Target, arthropod Gem-associated protein 7: METEAPKEDNSEAIQKLRTEMRERFLRIMTALVGQKCEFTMLEKTVVRAELKGCDRDVQNFCVSNLQTALGVLPQAILRAEDIISVQLLDFPADK

Starting design, an 88-residue minibinder: MSRREELKKELEEAAKELEEAAEKMGIKVPVQSGLFLKGNKALDEMDKIIEKNSDITEEEKEKLDKKMIEMLNALSKFYDAIEKILDQ

Computed backbone of the complex, before any changes:
């Protein structure tokens, strides 16, 4: 009943690389805790906040001092599905 | 060229390479310095491409696999560039 088409070695290599890249992302996010970031959101909304962390599944980002058009929130949770991009405001290029 | 300018250039080059590799698979990845969700979202799109291409020839799979490996290697370089900057 088994097909004789073997699994491609590339499939395993690709899965390993995908897993490794997700793990590197989590380590990078951990290193960013405490940094001032700019978040570009789905509705062309740009907000700024200090990154406090993300959950294990990278579905939610905890931030502080969230600067919005409506005012400053001391703490907030941003949903990853609403975030298009994250940029460091204190990146060395701006020194 | 200062160390800071070198690292910024490396990041910009890596981001461009990632965008080009992803575009070969039809993945639109925004180009911005310091885009950390960019890689995770690109991987999510790659998952969708894998699901959509479950019934393809071995030749088509080999071409797709090469594109995926190229994108993953570009993503690794992008994360390398970010990590260098974070270590400064």
């Amino acid at each position: 009943m088994e097909t004789e088409a073997p699994k491609e070695d590339n499939s395993e290599a690709i899965q390993k690389l995908r897993t490794e890249m997700r793990e590197r992302f989590l380590r990078i996010m951990t290193a960013l805790v405490g940094q001032k970031c700019e978040f570009t959101m789905l509705e062309k909304t740009v907000v700024r906040a200090e990154l406090k962390g993300c959950d294990r599944d990278v579905q939610n980002f905890c931030v502080s001092n969230l600067q919005t058009a409506l005012g400053v929130l001391p703490q907030a949770i941003l949903r990853a599905e609403d975030i298009i991009s994250v940029q460091l405001l204190d990146f060395p290029a701006d020194k | 060229m200062s160390r800071r300018e070198e690292l910024k250039k490396e990041l910009e080059e890596a981001a461009k390479e990632l965008e080009e590799a992803a575009e070969k698979m039809g993945i639109k990845v925004p180009v911005q310095s310091g885009l950390f969700l960019k890689g995770n979202k690109a991987l999510d799109e790659m998952d969708k491409i894998i699901e959509k291409n479950s019934d393809i020839t071995e030749e088509e799979k080999e071409k797709l696999d090469k594109k995926m490996i190229e994108m993953l290697n570009a993503l690794s370089k992008f994360y390398d560039a970010i990590e260098k900057i974070l270590d400064q």

The site centers on a target helix bearing hydrophobic Ile14, Leu17, Met21, Phe25 and Ile28 among positively charged Arg18, Arg22 and Arg24. A target strand, Ile84 to Leu88, lies nearby. The starting binder engages the site mainly through its second and third helices. All structures and binding changes described here are computed predictions, not measurements.

The first variant is D47Y/I69Y/Y79L. In the starting binder, Asp47 forms salt bridges with target Arg18 and Arg22, Ile69 rests on target Ile14, and Tyr79 covers target Met21, Arg24, Phe25 and Ile28. Predicted binding is reduced, and the swaps are discarded. Tyr69 adds target Leu17, but Tyr47 only grazes target Arg18 and Leu79 no longer reaches target Met21. Lost charge pairing and thinner packing may both contribute.

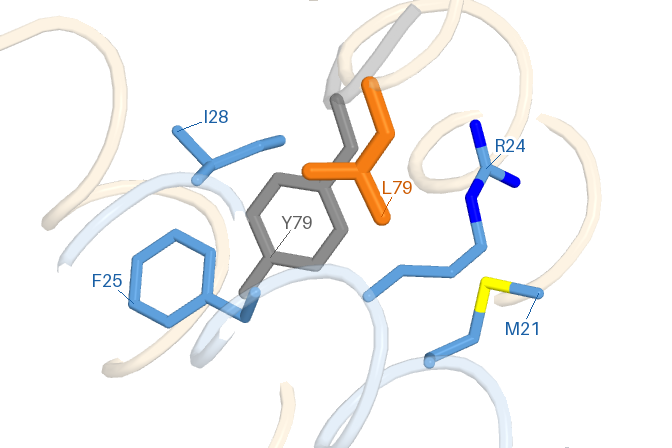
Y79L beside target Met21, Arg24, Phe25 and Ile28, with the old side chain in gray, the new one in orange and target residues in blue. Each close-up shows one of several predicted models, with close polar atoms joined by dashes; the discussion ignores those that don't recur across predictions.

N40D/M71Y/Y79F alters binder Asn40, which lies against target Phe25, Met71, which has no stable partner, and Tyr79 on the target helix. Predicted binding is unchanged, so the starting design stays. Phe79 keeps the tyrosine's partners, suggesting that the hydroxyl is dispensable, and Tyr71 remains unengaged. Binder Asp40 gains a salt bridge to target Arg22 as binder Asp47 loses its own, an exchange that may cancel out.

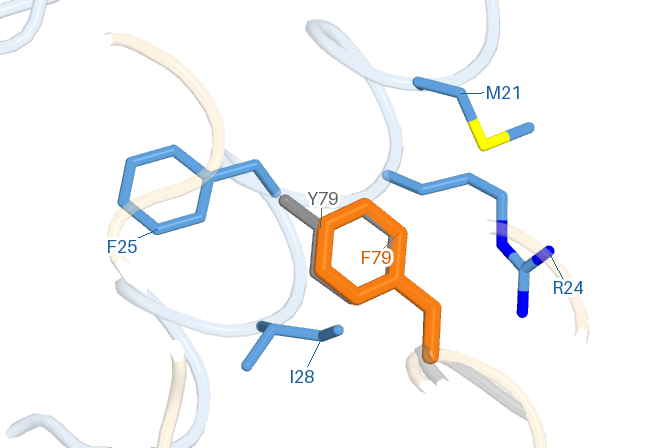
Y79F with target Met21, Arg24, Phe25 and Ile28.

K28N/S33V replaces binder Lys28, in a loop, and Ser33, in the second helix, neither in regular contact with the target. The pair is predicted to be tolerated, without a gain, and is not retained. Asn28 finds no partner and Val33 merely brushes target Ile84, probably burying too little surface in this pose to matter.

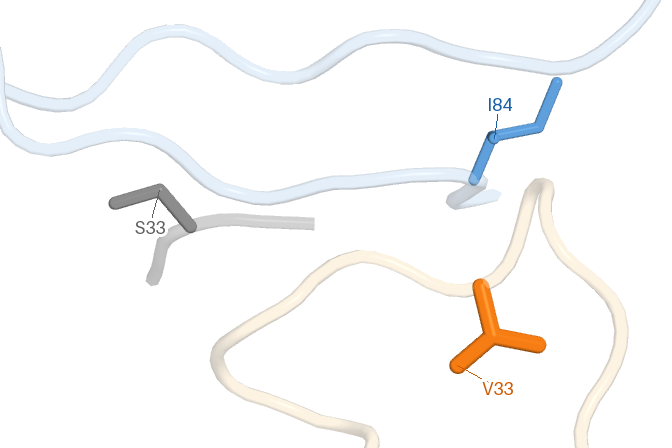
S33V near target Ile84, with the old binder superposed on the new pose.

Q32D/I69E/S76E introduces three acidic side chains. Binder Gln32 skims target Ser85, Ile69 contacts target Ile14, and Ser76 sits against target Met21 while hydrogen bonding to target Arg24. Computed binding goes down sharply, and the variant is dropped. The binder cannot be placed reliably, so its new contacts are unknown. Charges facing hydrophobic Ile14 and Met21 of the target are a plausible cause, because burying a carboxylate strips away its water.

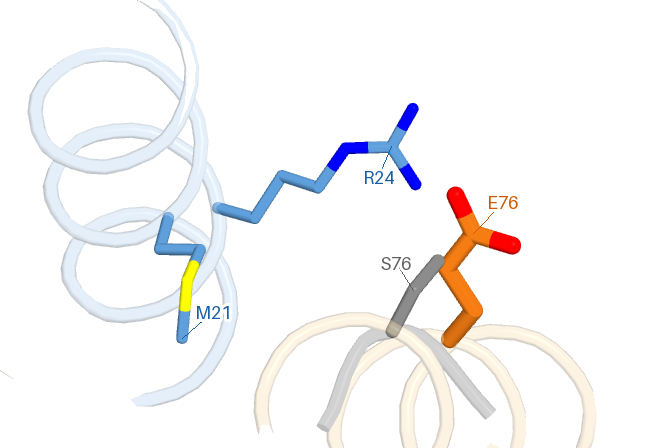
S76E with target Met21 and Arg24.

In Q32L/D44G, the binder residues replaced are Gln32, at the edge of target Ser85, and Asp44, salt-bridged to target Arg22. The calculation shows no clear preference, and the starting design remains. Leu32 makes only glancing contact with target Ile84 and Ser85, and Gly44 gives up the bridge. That bridge may be expendable, or new packing elsewhere, such as binder Leu35 on target Leu88, may compensate.

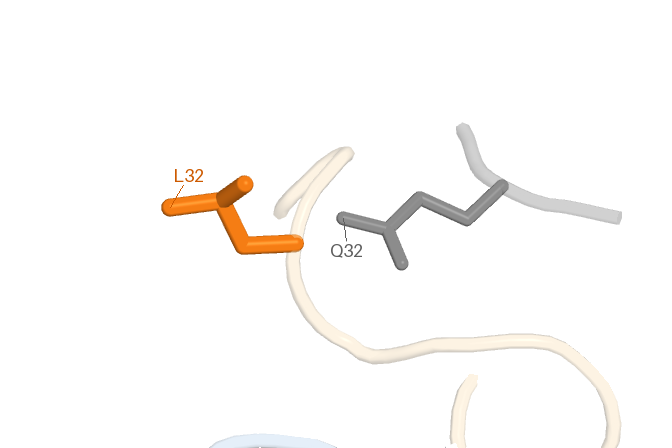
Q32L, with the old binder superposed on the new pose and no target residue near enough to draw.

I85E/L86Y changes the end of the binder's third helix, where Ile85 meets target Phe91 and Leu86 meets target Leu32. Computed binding holds level, and neither swap is kept. In a shifted pose, Tyr86 adds target Leu88, Phe91 and Pro92 and a hydrogen bond to the target Asp90 backbone, while Glu85 touches target Phe91 and Ala93. Binder Phe36, however, leaves target Leu32 and Val86, so gains and losses may balance.

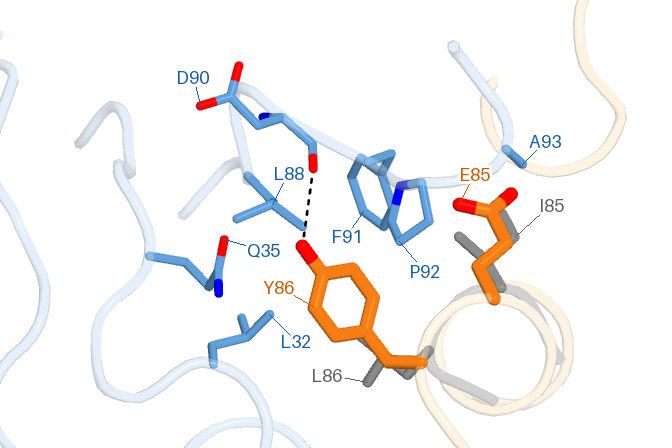
I85E/L86Y among target Leu32, Leu88, Asp90, Phe91, Pro92 and Ala93.

N40D/L75Q exchanges binder Asn40, on target Phe25, and Leu75, on target Met21. Predicted binding is improved, making this the best design so far. Both new residues keep the old partners, while binder Arg4 gains target Phe91 and binder Phe36 gains target Met29. The contacts at the swapped positions do not explain the improvement, and neither swap can be credited alone.

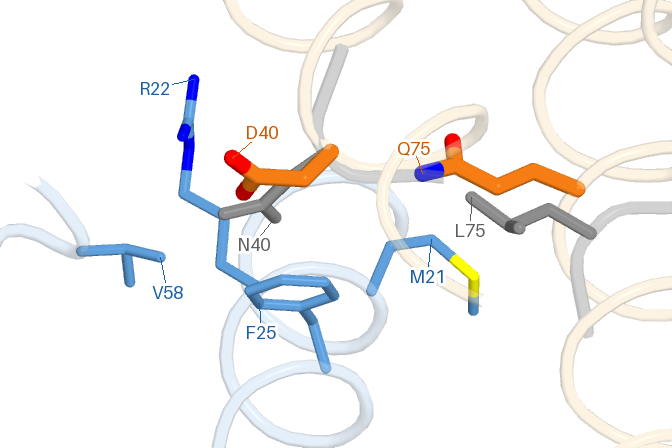
N40D/L75Q with target Met21, Arg22, Phe25 and Val58.

On that background, I27N/S33V/Y79F changes binder Ile27 and Ser33, both without stable target contacts, and Tyr79, which spans the target helix from Met21 to Ile28. The variant is favored by the calculation, and all three swaps are carried forward. Phe79 retains its partners and Asn27 grazes target Phe91, but the pose shifts. Val33 now nestles against target Phe25, Phe61 and Ile83, and backbone hydrogen bonds join binder Val33 and Gly34 to target Ile84 and binder Val31 to target Val86. This pairing with the target strand is a likely source of the gain. S33V did not produce it earlier, so it seems to depend on the surrounding sequence.

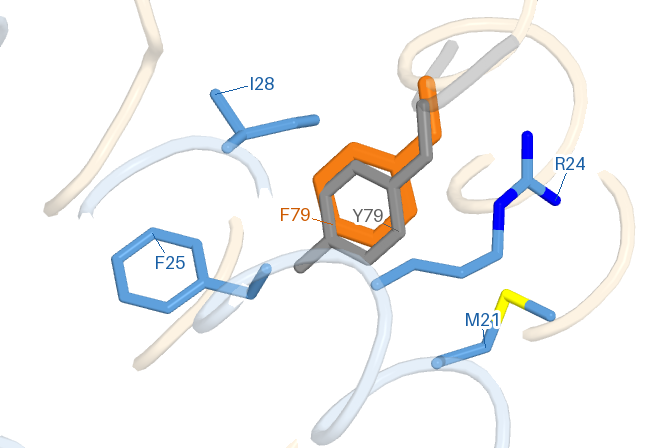
Y79F against target Met21, Arg24, Phe25 and Ile28.

D44P/E83S/I85L acts on both contacting helices. Binder Asp44 now pairs with target Arg18, Glu83 bridges to target Arg24 and leans on target Ile28, and Ile85 touches target Phe91. The combination is predicted to be severely damaging and is rejected. Leu85 and Pro44 still touch their partners and Ser83 skims target Ile28, but both salt bridges vanish. The binder also moves, breaking the backbone bond from its Val31 to target Val86. Proline, which lacks an amide hydrogen, may distort the second helix and compound the loss of charge.

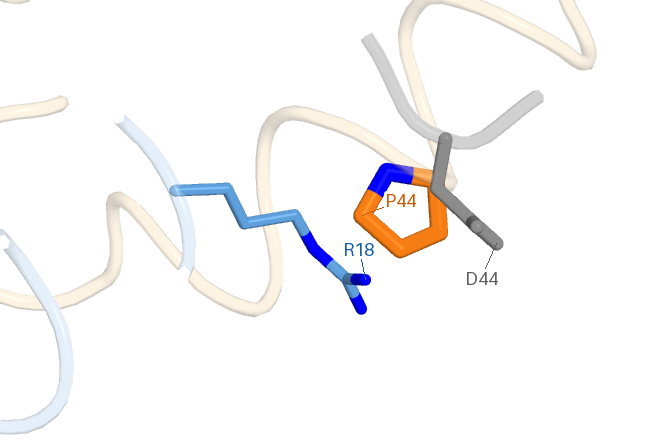
D44P next to target Arg18.

L37F/E83L replaces binder Leu37, which contacts target Val58 and Ala80, and Glu83, the partner of target Arg24 and Ile28. Predicted binding is greatly reduced, leaving the best design so far in place. Leu83 keeps target Ile28 but cannot form a salt bridge. Phe37 adds target Phe25 while binder Val33 loses target Phe61, possibly through crowding. Loss of Glu83 is shared with the preceding variant, which suggests that its charge matters, although neither variant isolates it.

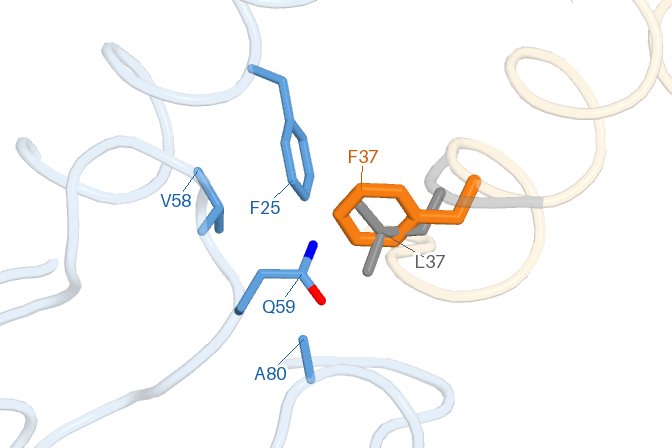
L37F among target Phe25, Val58, Gln59 and Ala80.

Q75L/F79L puts leucine in place of binder Gln75, on target Met21, and Phe79, on target Met21, Arg24, Phe25 and Ile28. The calculation strongly disfavors the pair, and it is not adopted. Both leucines touch the same residues as their predecessors, so the contacts do not account for the drop. A poorer fit around target Met21, their shared partner, is one possibility.

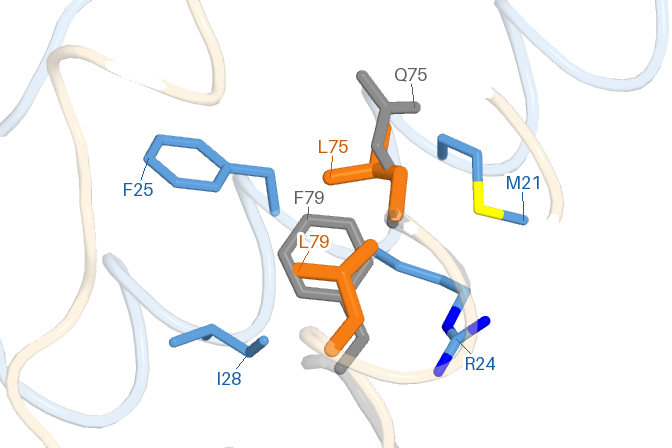
Q75L/F79L with target Met21, Arg24, Phe25 and Ile28.

V33S/D40N changes binder Val33, seated against target Phe25, Phe61 and Ile83, and Asp40, now salt-bridged to target Arg18. Computed binding goes down, and valine and aspartate stay. Ser33 preserves the backbone bond to target Ile84 and contact with Phe25 but loses the other two hydrophobic partners. Asn40 trades the salt bridge for a backbone hydrogen bond with target Arg18. Less nonpolar burial, the missing charge or both could be responsible.

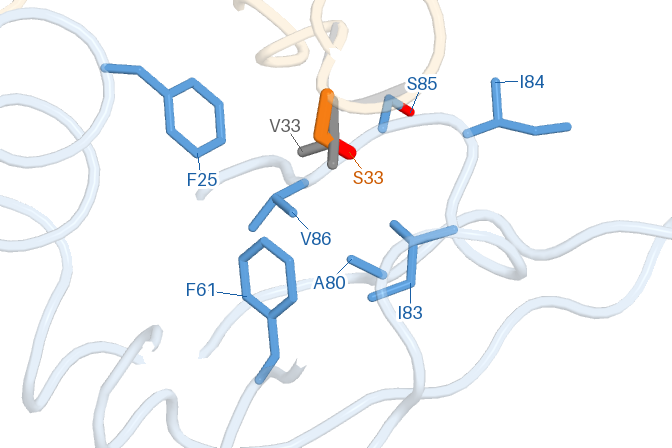
V33S beside target Phe25, Phe61, Ala80 and Ile83 to Val86.

P30I/D40E swaps binder Pro30, a strand residue in faint contact with target Val86 and Gln87, and Asp40, paired with target Arg18. This is predicted to be advantageous and becomes the best design so far. Ile30 lies against target Gln87, and the longer Glu40 bridges to target Arg22 instead. Binder Val29 gains both packing and a backbone hydrogen bond with target Leu88. Isoleucine suits a strand better than proline and may let the pairing extend, though its effect cannot be separated from that of Glu40.

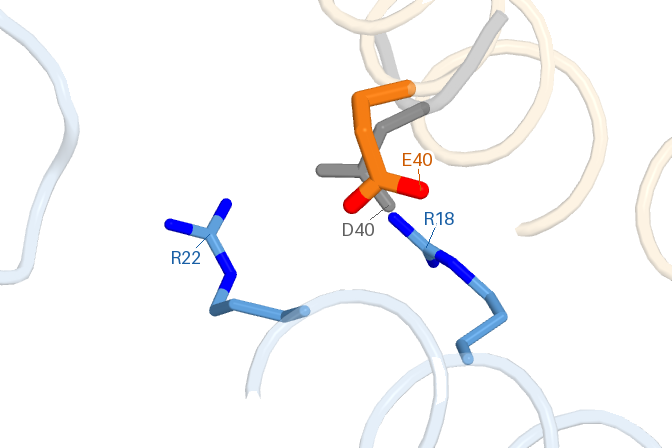
D40E with target Arg18 and Arg22.

L43F/K61Y places aromatic rings at binder Leu43, which rests on target Arg18, and Lys61, which hydrogen bonds to target Ser11. Predicted binding is essentially unchanged, and the swaps are set aside. Phe43 still meets target Arg18, whereas Tyr61 loses the hydrogen bond and only brushes target Asp9. That peripheral bond probably contributes little.

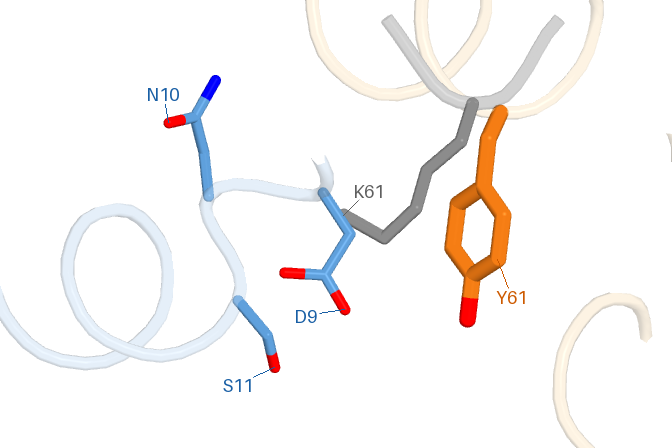
K61Y near target Asp9, Asn10 and Ser11.

L37K/E62A alters binder Leu37, on target Val58 and Ala80, and Glu62, which has no lasting target contact. The variant is predicted to be tolerated but does not displace the best design so far. Ala62 stays unengaged. Lys37 packs against target Val58 and hydrogen bonds to its backbone, which perhaps makes up for losing target Ala80.

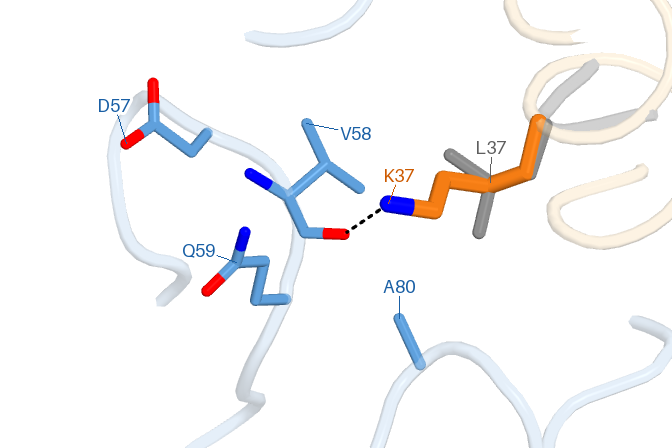
L37K with target Asp57, Val58, Gln59 and Ala80.

L43Y/F79L revisits binder Leu43, on target Arg18, and Phe79, on target Met21, Arg24, Phe25 and Ile28. Computed binding stays about the same, and neither swap is taken up. Tyr43 keeps target Arg18, while binder Leu79 and Val33 both lose target Phe25. A ring at position 79 thus appears not to be essential here. The drop with Q75L/F79L may owe more to losing Gln75, although the background and companion swap differ.

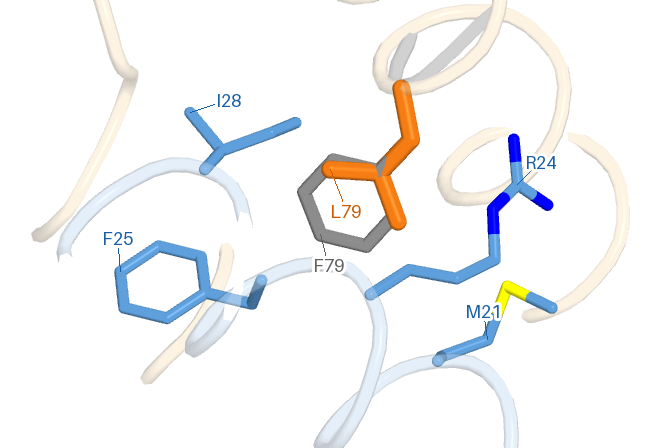
F79L facing target Met21, Arg24, Phe25 and Ile28.

F36H/E40N/D65A replaces binder Phe36, on target Met21, Arg22 and Phe25, Glu40, bridged to target Arg22, and Asp65, on target Ile14. The calculation neither favors nor disfavors the variant, which is not kept. His36 retains only target Phe25, Asn40 grazes target Arg18, and Ala65 touches target Asn10. The contacts do not explain why these losses cost so little.

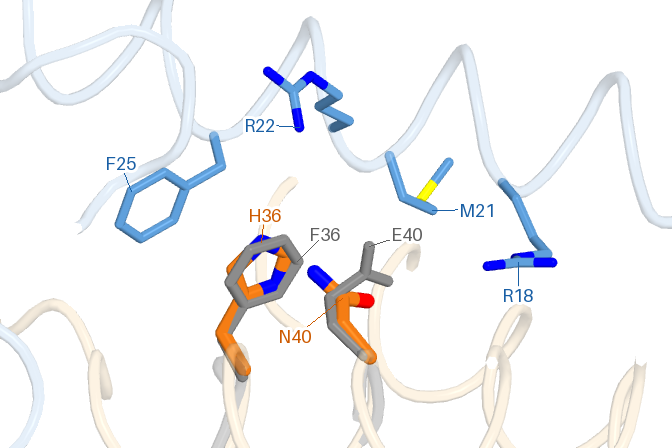
F36H/E40N with target Arg18, Met21, Arg22 and Phe25.

The best design overall carries I27N/P30I/S33V/N40E/L75Q/Y79F. Its interface is modelled with confidence, and its predicted binding is greatly improved over the start.

Final design: MSRREELKKELEEAAKELEEAAEKMGNKVIVQVGLFLKGEKALDEMDKIIEKNSDITEEEKEKLDKKMIEMLNAQSKFFDAIEKILDQ

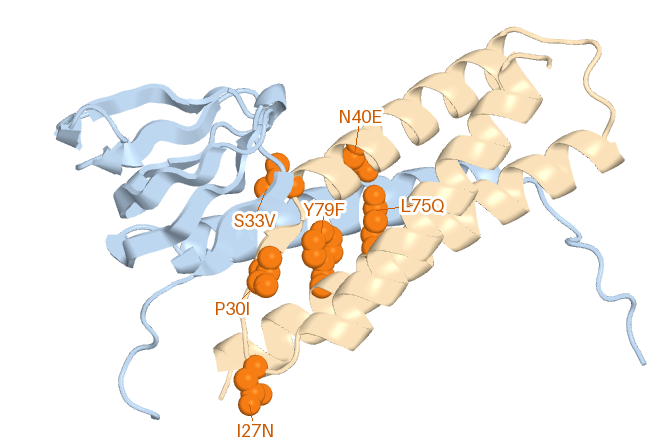
The final complex, with the target in pale blue, the binder in pale orange and side chains that differ from the start as orange spheres.

The predictions favor a binder that engages the target's helix and strand together. Binder Val29, Val31, Val33 and Gly34 make backbone hydrogen bonds with target Leu88, Val86 and Ile84. The preferred design has β-branched residues here, with isoleucine at 30 and valine at 33, the latter filling the patch formed by target Phe25, Phe61 and Ile83. Along the target helix, nonpolar binder Met68, Ile69 and Leu72 cover target Ile14, while binder Gln75 and the small Ser76 meet target Met21. Binder position 79 suits a large hydrophobic residue, with phenylalanine more dependable than leucine. Acidic binder residues face the arginines: Asp47 pairs with target Arg18, Glu40 with target Arg22, and Asp80 and Glu83 with target Arg24.

Binder positions 36, 40, 43, 61 and 65 accept some variation in the calculation, and 37 accepts lysine. Because swaps are always tested in combination, the cautions are inferences. The predictions argue against acids at binder positions 69 and 76, proline within the second helix, bulky rings at 37 or 47, leucine at both 75 and 79, and removing the Glu83 salt bridge to target Arg24.